# Shaping a nanobody against a Streptomyces TetR family protein

The target is a TetR family transcriptional regulator C-terminal domain-containing protein from unclassified Streptomyces.

Target sequence: MFYGTLDAEAPDPLRLFQLMVDHAEFNVTQPGLAQMYALLAAEACNEEHPAHAYFRDRYDRVVGFIERCLRHGVANGALRQGIDCNAVAREILAVSDGFQLQWGLSGGHWDMPGALRGYLDRLARTLTTDGRGLAVDS

Starting nanobody, numbered sequentially along the chain: EVQLVESGGGLVQPGGSLRLSCAASDYTGGFLIMGWYRQAPGKGREFVAAIFSRGSTNYADSVKGRFTISRDNSKNTVYLQMNSLRAEDTAVYYCAALSDGPFLKLYWGQGTQVTVSS

All structures and binding effects here are computed predictions, and none is a laboratory measurement.

## The CDR2 and CDR3 loops

Problem: The starting nanobody has no reliably modelled position on the target, so its contacts are unknown. What does F52→R/L98→G, in CDR2 and CDR3, do?

Solution: The variant ranks lower and also lacks a reliable position. Losing two hydrophobic side chains may matter, but no contacts confirm it.

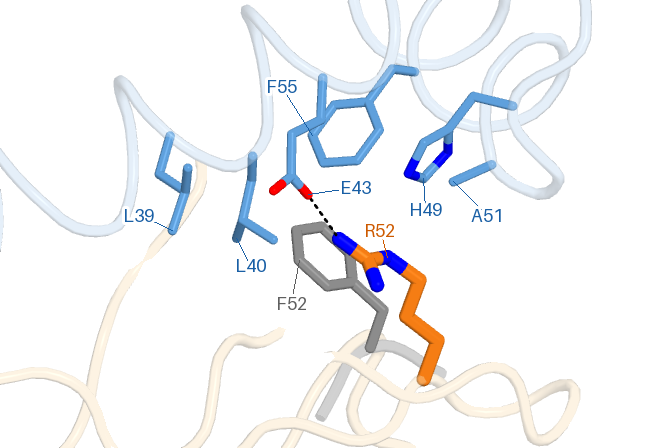
F52→R near target L40, E43 and F55, with the old side chain gray, the new one orange and target residues blue. Each close-up shows one of several predicted models, with close polar atoms joined by dashes; some don't hold up in repeat predictions, and the text doesn't count them.

Problem: N58→W/F103→K adds an aromatic group to CDR2 and swaps one for a charge in CDR3, at sites with unknown partners. Does the trade pay?

Solution: It underperforms in silico, with a placement too uncertain to explain why.

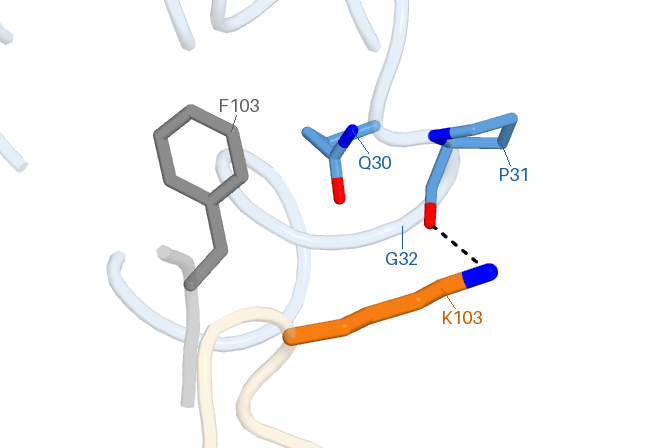
F103→K near target Q30, P31 and G32, with the old binder overlaid on the new pose.

Problem: What about A96→V/F103→Y, which adds branching and a hydroxyl to CDR3?

Solution: These milder substitutions are computed to be unfavorable too, and the docking stays unresolved.

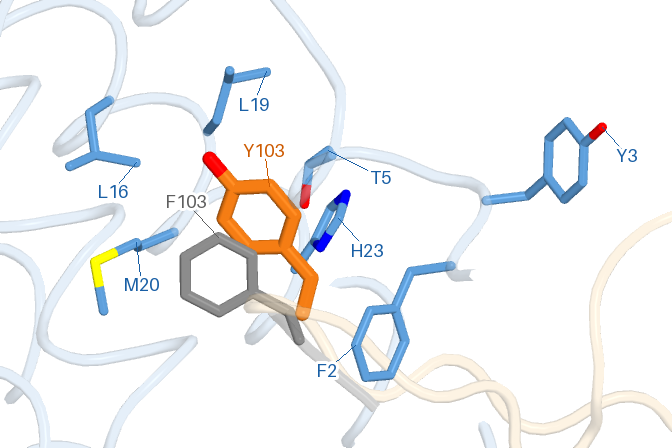
F103→Y near target L19, M20 and H23.

Problem: R54→P/L104→G/K105→P removes two positive charges and alters backbone freedom in CDR2 and CDR3. How does it compare?

Solution: The variant is inferior by the score. No dependable structure offers a reason.

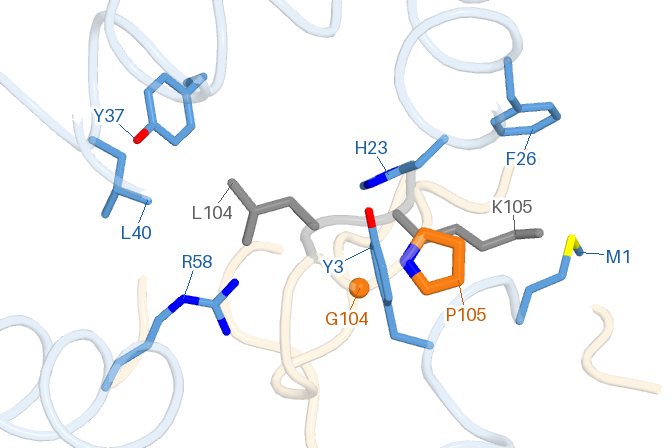
L104→G/K105→P near target H23, F26 and Y37.

Problem: Can N58→V/D100→Y help by making both loops more hydrophobic?

Solution: It ranks lower, again without trustworthy contacts. The starting design remains the parent sequence.

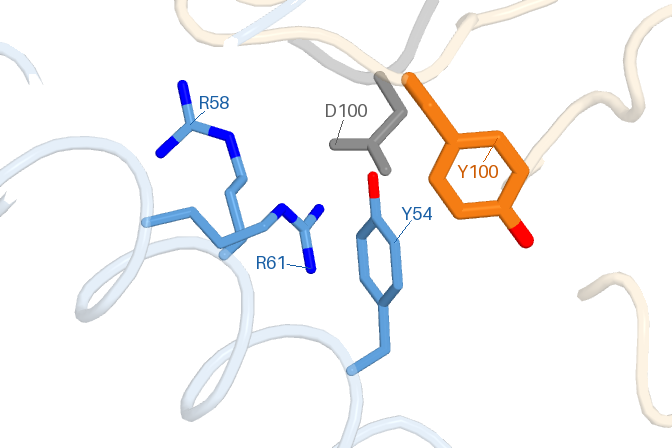
D100→Y near target Y54, R58 and R61.

## CDR1 and its neighboring loops

Problem: L32→I/S56→I reshapes a CDR1 side chain and replaces a small polar one in CDR2, neither with known partners. What follows?

Solution: The variant outperforms the start by a wide margin in silico and becomes the parent sequence. A defined pose emerges, with binder I32 against target Y37, Y54 and R58, and binder I56 against target L40 and P50. Branched hydrocarbon probably suits these rings and aliphatic surfaces, although neither substitution can be credited alone.

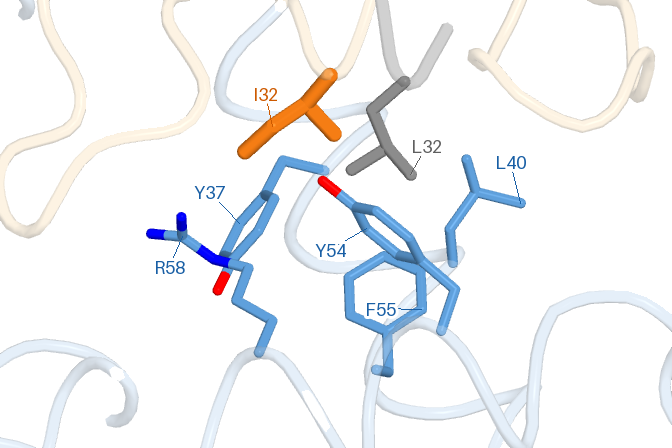
L32→I near target Y37, Y54 and R58.

Problem: Binder I33 touches target L33, M36 and Y37; binder F52 meets target L40, A51, Y54 and F55; binder F103 lies on target L16, L19, M20 and H23. Can leucine serve throughout, as I33→L/F52→L/F103→L?

Solution: The combination is computed to be unfavorable, and the pose moves. Binder L33 trades target L33 for L40, binder L52 keeps only target Y54 and F55, and binder L103 retains its partners. Poorer fit at 33 or 52 is a plausible cause.

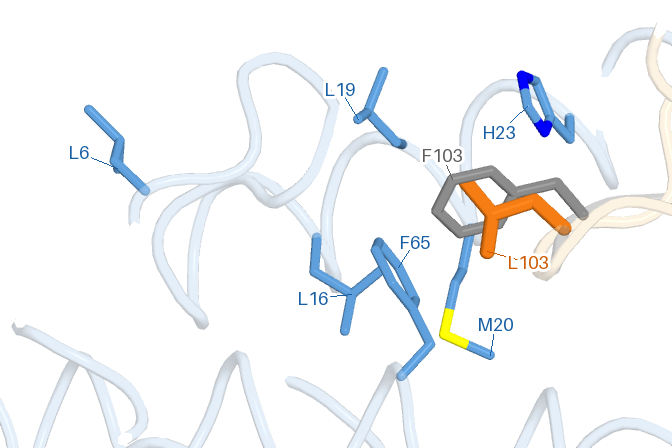
F103→L near target L16, L19, M20 and H23.

Problem: Binder D100 hydrogen-bonds to target Y54 and forms salt bridges with target R58 and R61, while F103 covers the patch around target M20. What does D100→K/F103→V do?

Solution: It is predicted to destabilize the complex severely, and the defined pose disappears. Lysine probably repels the two arginines, and the shorter valine may add a packing loss.

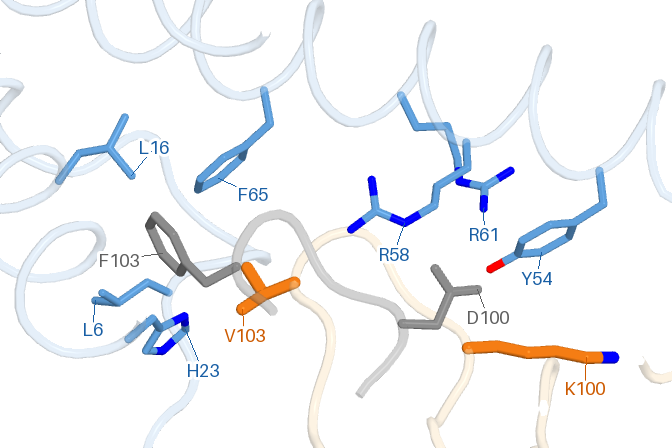
D100→K/F103→V near target H23, Y54, R58 and R61.

Problem: In CDR2, R54 only grazes target Y54, and I56 rests on target L40 and P50. How does R54→P/I56→V fare?

Solution: It ranks higher, and both substitutions carry forward. Binder P54 has no lasting contact, and V56 keeps target P50. Elsewhere, binder W108 moves from target Q30 to P31, F52 loses target F55, and framework Y37 loses a hydrogen bond to the target L33 backbone. These contacts hardly explain the gain; a stiffer loop or less positive charge might.

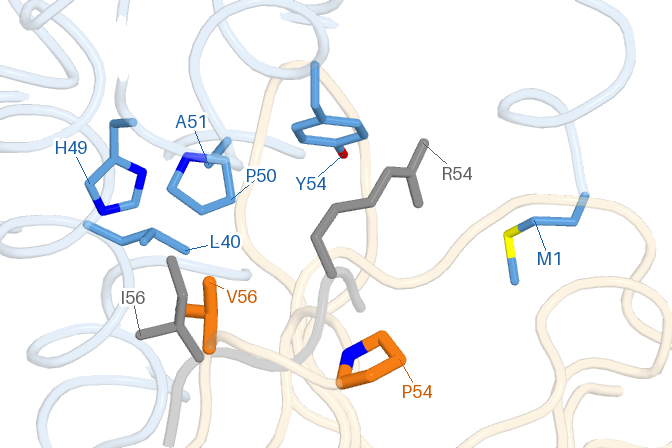
R54→P/I56→V near target L40, P50 and Y54.

## CDR3 and the surrounding surface

Problem: Binder A96 brushes target L33, and binder P102 sits against target F65. Are the larger side chains of A96→M/P102→L useful?

Solution: The variant is far inferior by the score. Binder M96 reaches target M36, and L102 reaches target L6, F65 and I66. However, the nanobody shifts: its I33 loses target L33 and Y37, and its Y37 loses target L33. The added bulk seems to displace existing packing.

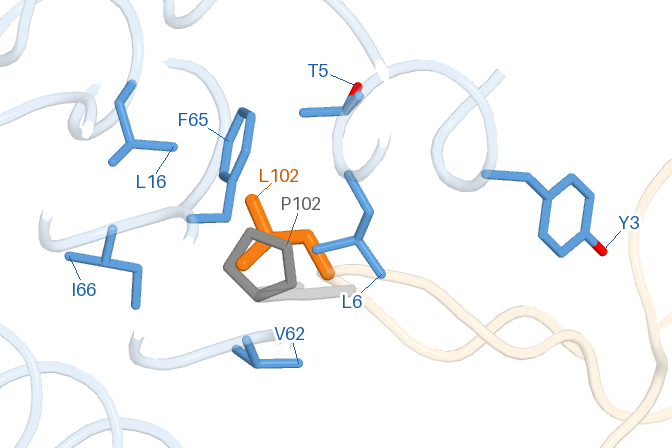
P102→L near target L6, F65 and I66.

Problem: Binder P54 has no stable partner, G101 hydrogen-bonds through its backbone to target R58, and F103 now touches target F2, Y3, L16, L19, M20 and H23. What comes of P54→L/G101→T/F103→L?

Solution: This set underperforms in silico. Binder L54 finds target A51, T101 keeps the backbone bond, and L103 loses target F2 and Y3 but adds a backbone bond to H23. The pose changes, separating binder V56, L104 and W108 from target P50, N27 and P31, respectively, which may outweigh the contacts gained.

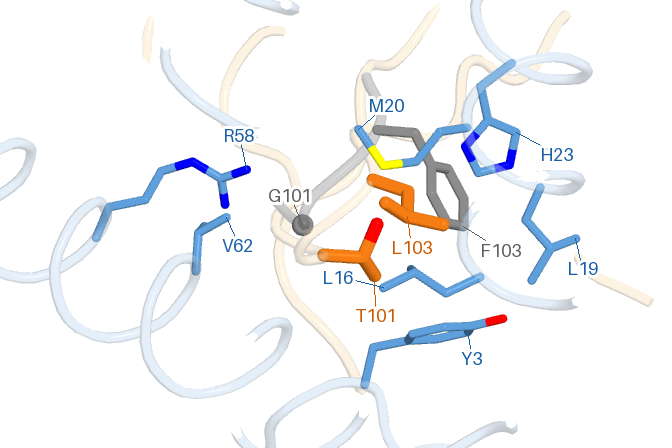
G101→T/F103→L near target M20, H23 and R58.

Problem: In CDR1, Y27 has no persistent contact, while A50 in CDR2 touches target M36. Is Y27→I/A50→I an improvement?

Solution: It ranks lower. Binder I27 stays unengaged and I50 still meets target M36, while framework Y37 exchanges packing on target L33 for a hydrogen bond to its backbone. Crowding at 50 is possible, but the cause is unclear.

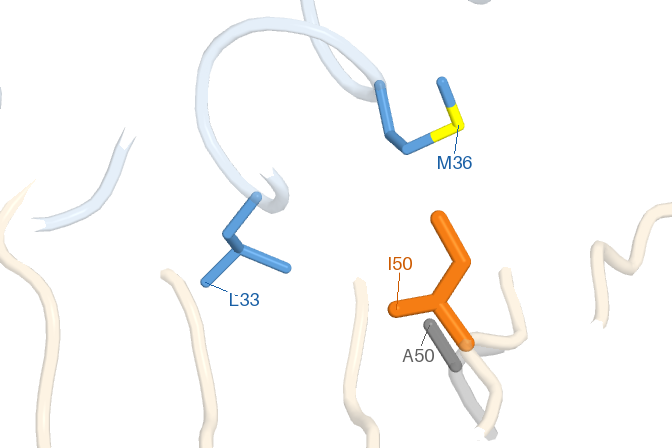
A50→I near target L33 and M36.

Problem: The binder's G101 backbone bonds to target R58, F103 spans the patch around target M20, and K105 leans on target H23. How does G101→T/F103→L/K105→Y compare?

Solution: It is superior by the score and becomes the parent sequence. Binder T101 keeps the bond, L103 covers target L19, M20 and H23, and Y105 lies against that histidine, where a second ring may fit well. The same G101→T/F103→L pair lost alongside P54→L, suggesting that adding Y105, keeping P54, or both make the difference.

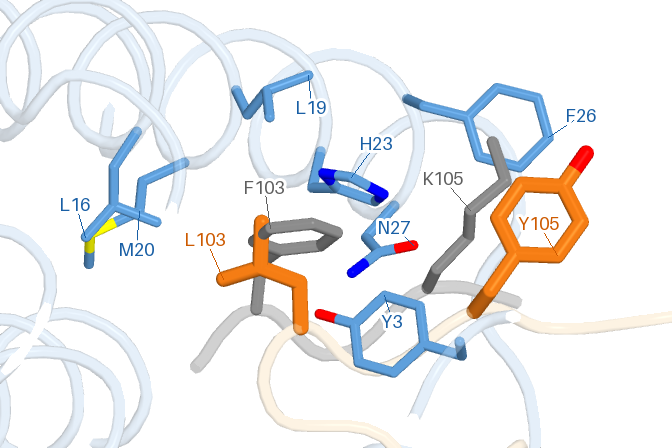
F103→L/K105→Y near target L19, M20 and H23.

Problem: G30 in CDR1 lacks a regular partner, binder T101 bonds to target R58, and binder Y105 touches target H23. What happens with G30→S/T101→G/Y105→L?

Solution: The change is computed to be unfavorable. Binder S30 stays free, G101 keeps the backbone bond, and L105 touches target Y3 and H23, adding a backbone bond to the latter. These gains do not account for the decline; glycine's flexibility or the missing ring could contribute.

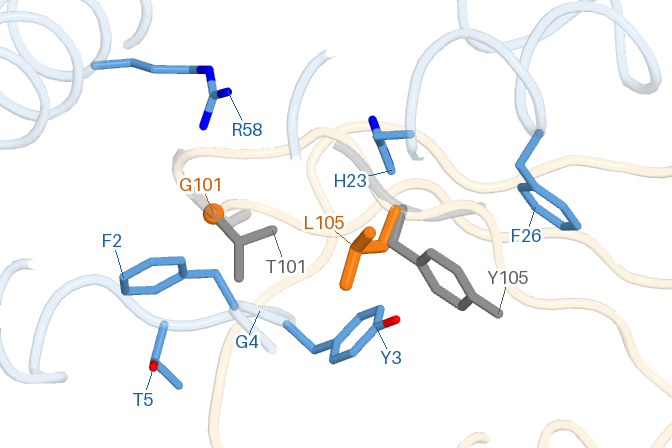
T101→G/Y105→L near target Y3, H23 and R58.

## Side chains across the three loops

Problem: Binder F52 contacts target L40, A51 and Y54, V56 now meets target L40 and P50, and A97 in CDR3 skims target L33. Where does F52→H/V56→W/A97→F land?

Solution: It ranks far lower. Binder H52 retains only target L40, W56 adds target H49, and F97 finds no steady partner. Polar histidine may suit this hydrophobic patch poorly, though either bulky substitution could also hurt.

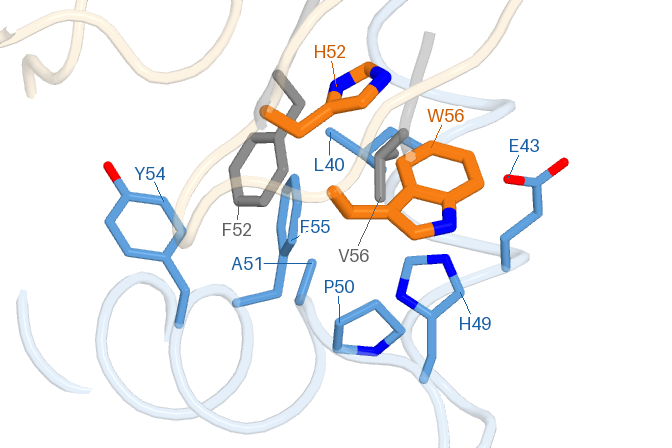
F52→H/V56→W near target L40, H49, P50 and Y54.

Problem: G29 in CDR1 makes no consistent contact, and binder Y105 rests on target H23. What is the effect of G29→V/Y105→T?

Solution: The pair is predicted to destabilize the complex. Binder V29 gains no partner, and T105 replaces packing on target H23 with a hydrogen bond. That bond may be worth less than the ring contact, or CDR1 may need its glycine.

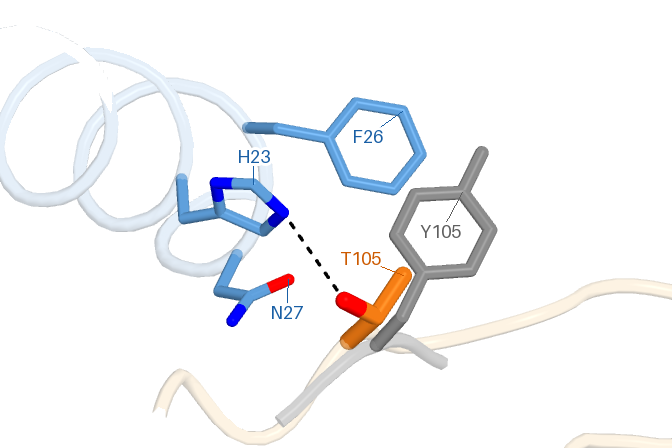
Y105→T near target H23, F26 and N27.

Problem: Within CDR1, Y27 has no firm contact, whereas I33 nestles against target L33, M36 and Y37. How does Y27→S/I33→P perform?

Solution: It underperforms greatly in silico. Binder S27 remains unengaged, and P33 touches only target Y54. As the pose shifts, binder I32 loses target Y37 and R58, although L103 gains partners. Proline probably disrupts both the local backbone and the packing that isoleucine supplies.

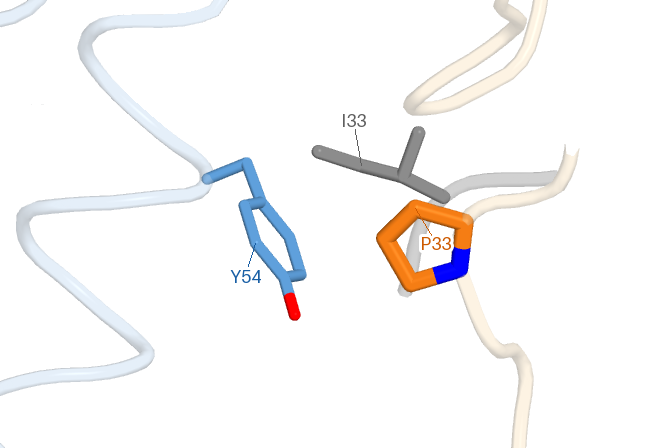
I33→P near target Y54, with the old binder overlaid on the new pose.

## The whole interface

The best design carries L32→I/R54→P/S56→V/G101→T/F103→L/K105→Y. It ranks far higher than the start, and its interface is predicted with moderate confidence.

Final sequence: EVQLVESGGGLVQPGGSLRLSCAASDYTGGFIIMGWYRQAPGKGREFVAAIFSPGVTNYADSVKGRFTISRDNSKNTVYLQMNSLRAEDTAVYYCAALSDTPLLYLYWGQGTQVTVSS

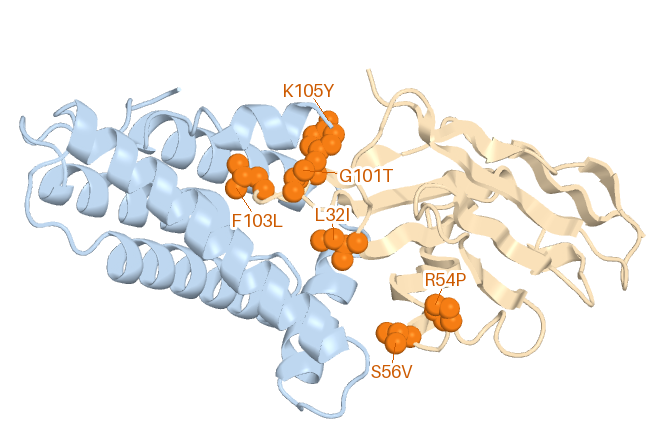
The final complex, with the target pale blue, the binder pale orange and side chains that differ from the start as orange spheres.

The predictions favor a closely fitted, mostly hydrophobic binder surface. Branched I32 and I33 cover the region around target Y37, aromatic F52 meets target L40, A51 and Y54, and compact V56 rests on target L40 and P50. Framework Y37 and CDR3 L98 and L106 add packing on target L33.

In CDR3, the models favor acidic D100 facing target R58 and R61, proline at 102 beside target F65, a hydrophobic residue at 103 against target L19 and M20, and tyrosine at 105 on target H23.

They disfavor variants with positive charge at binder position 100, proline at 33, replacement of F52, or extra bulk at 50, 96, 97 and 102. Each warning is an inference from substitutions made in combination, but together they suggest that new contacts seldom repay displacing the ones already in place.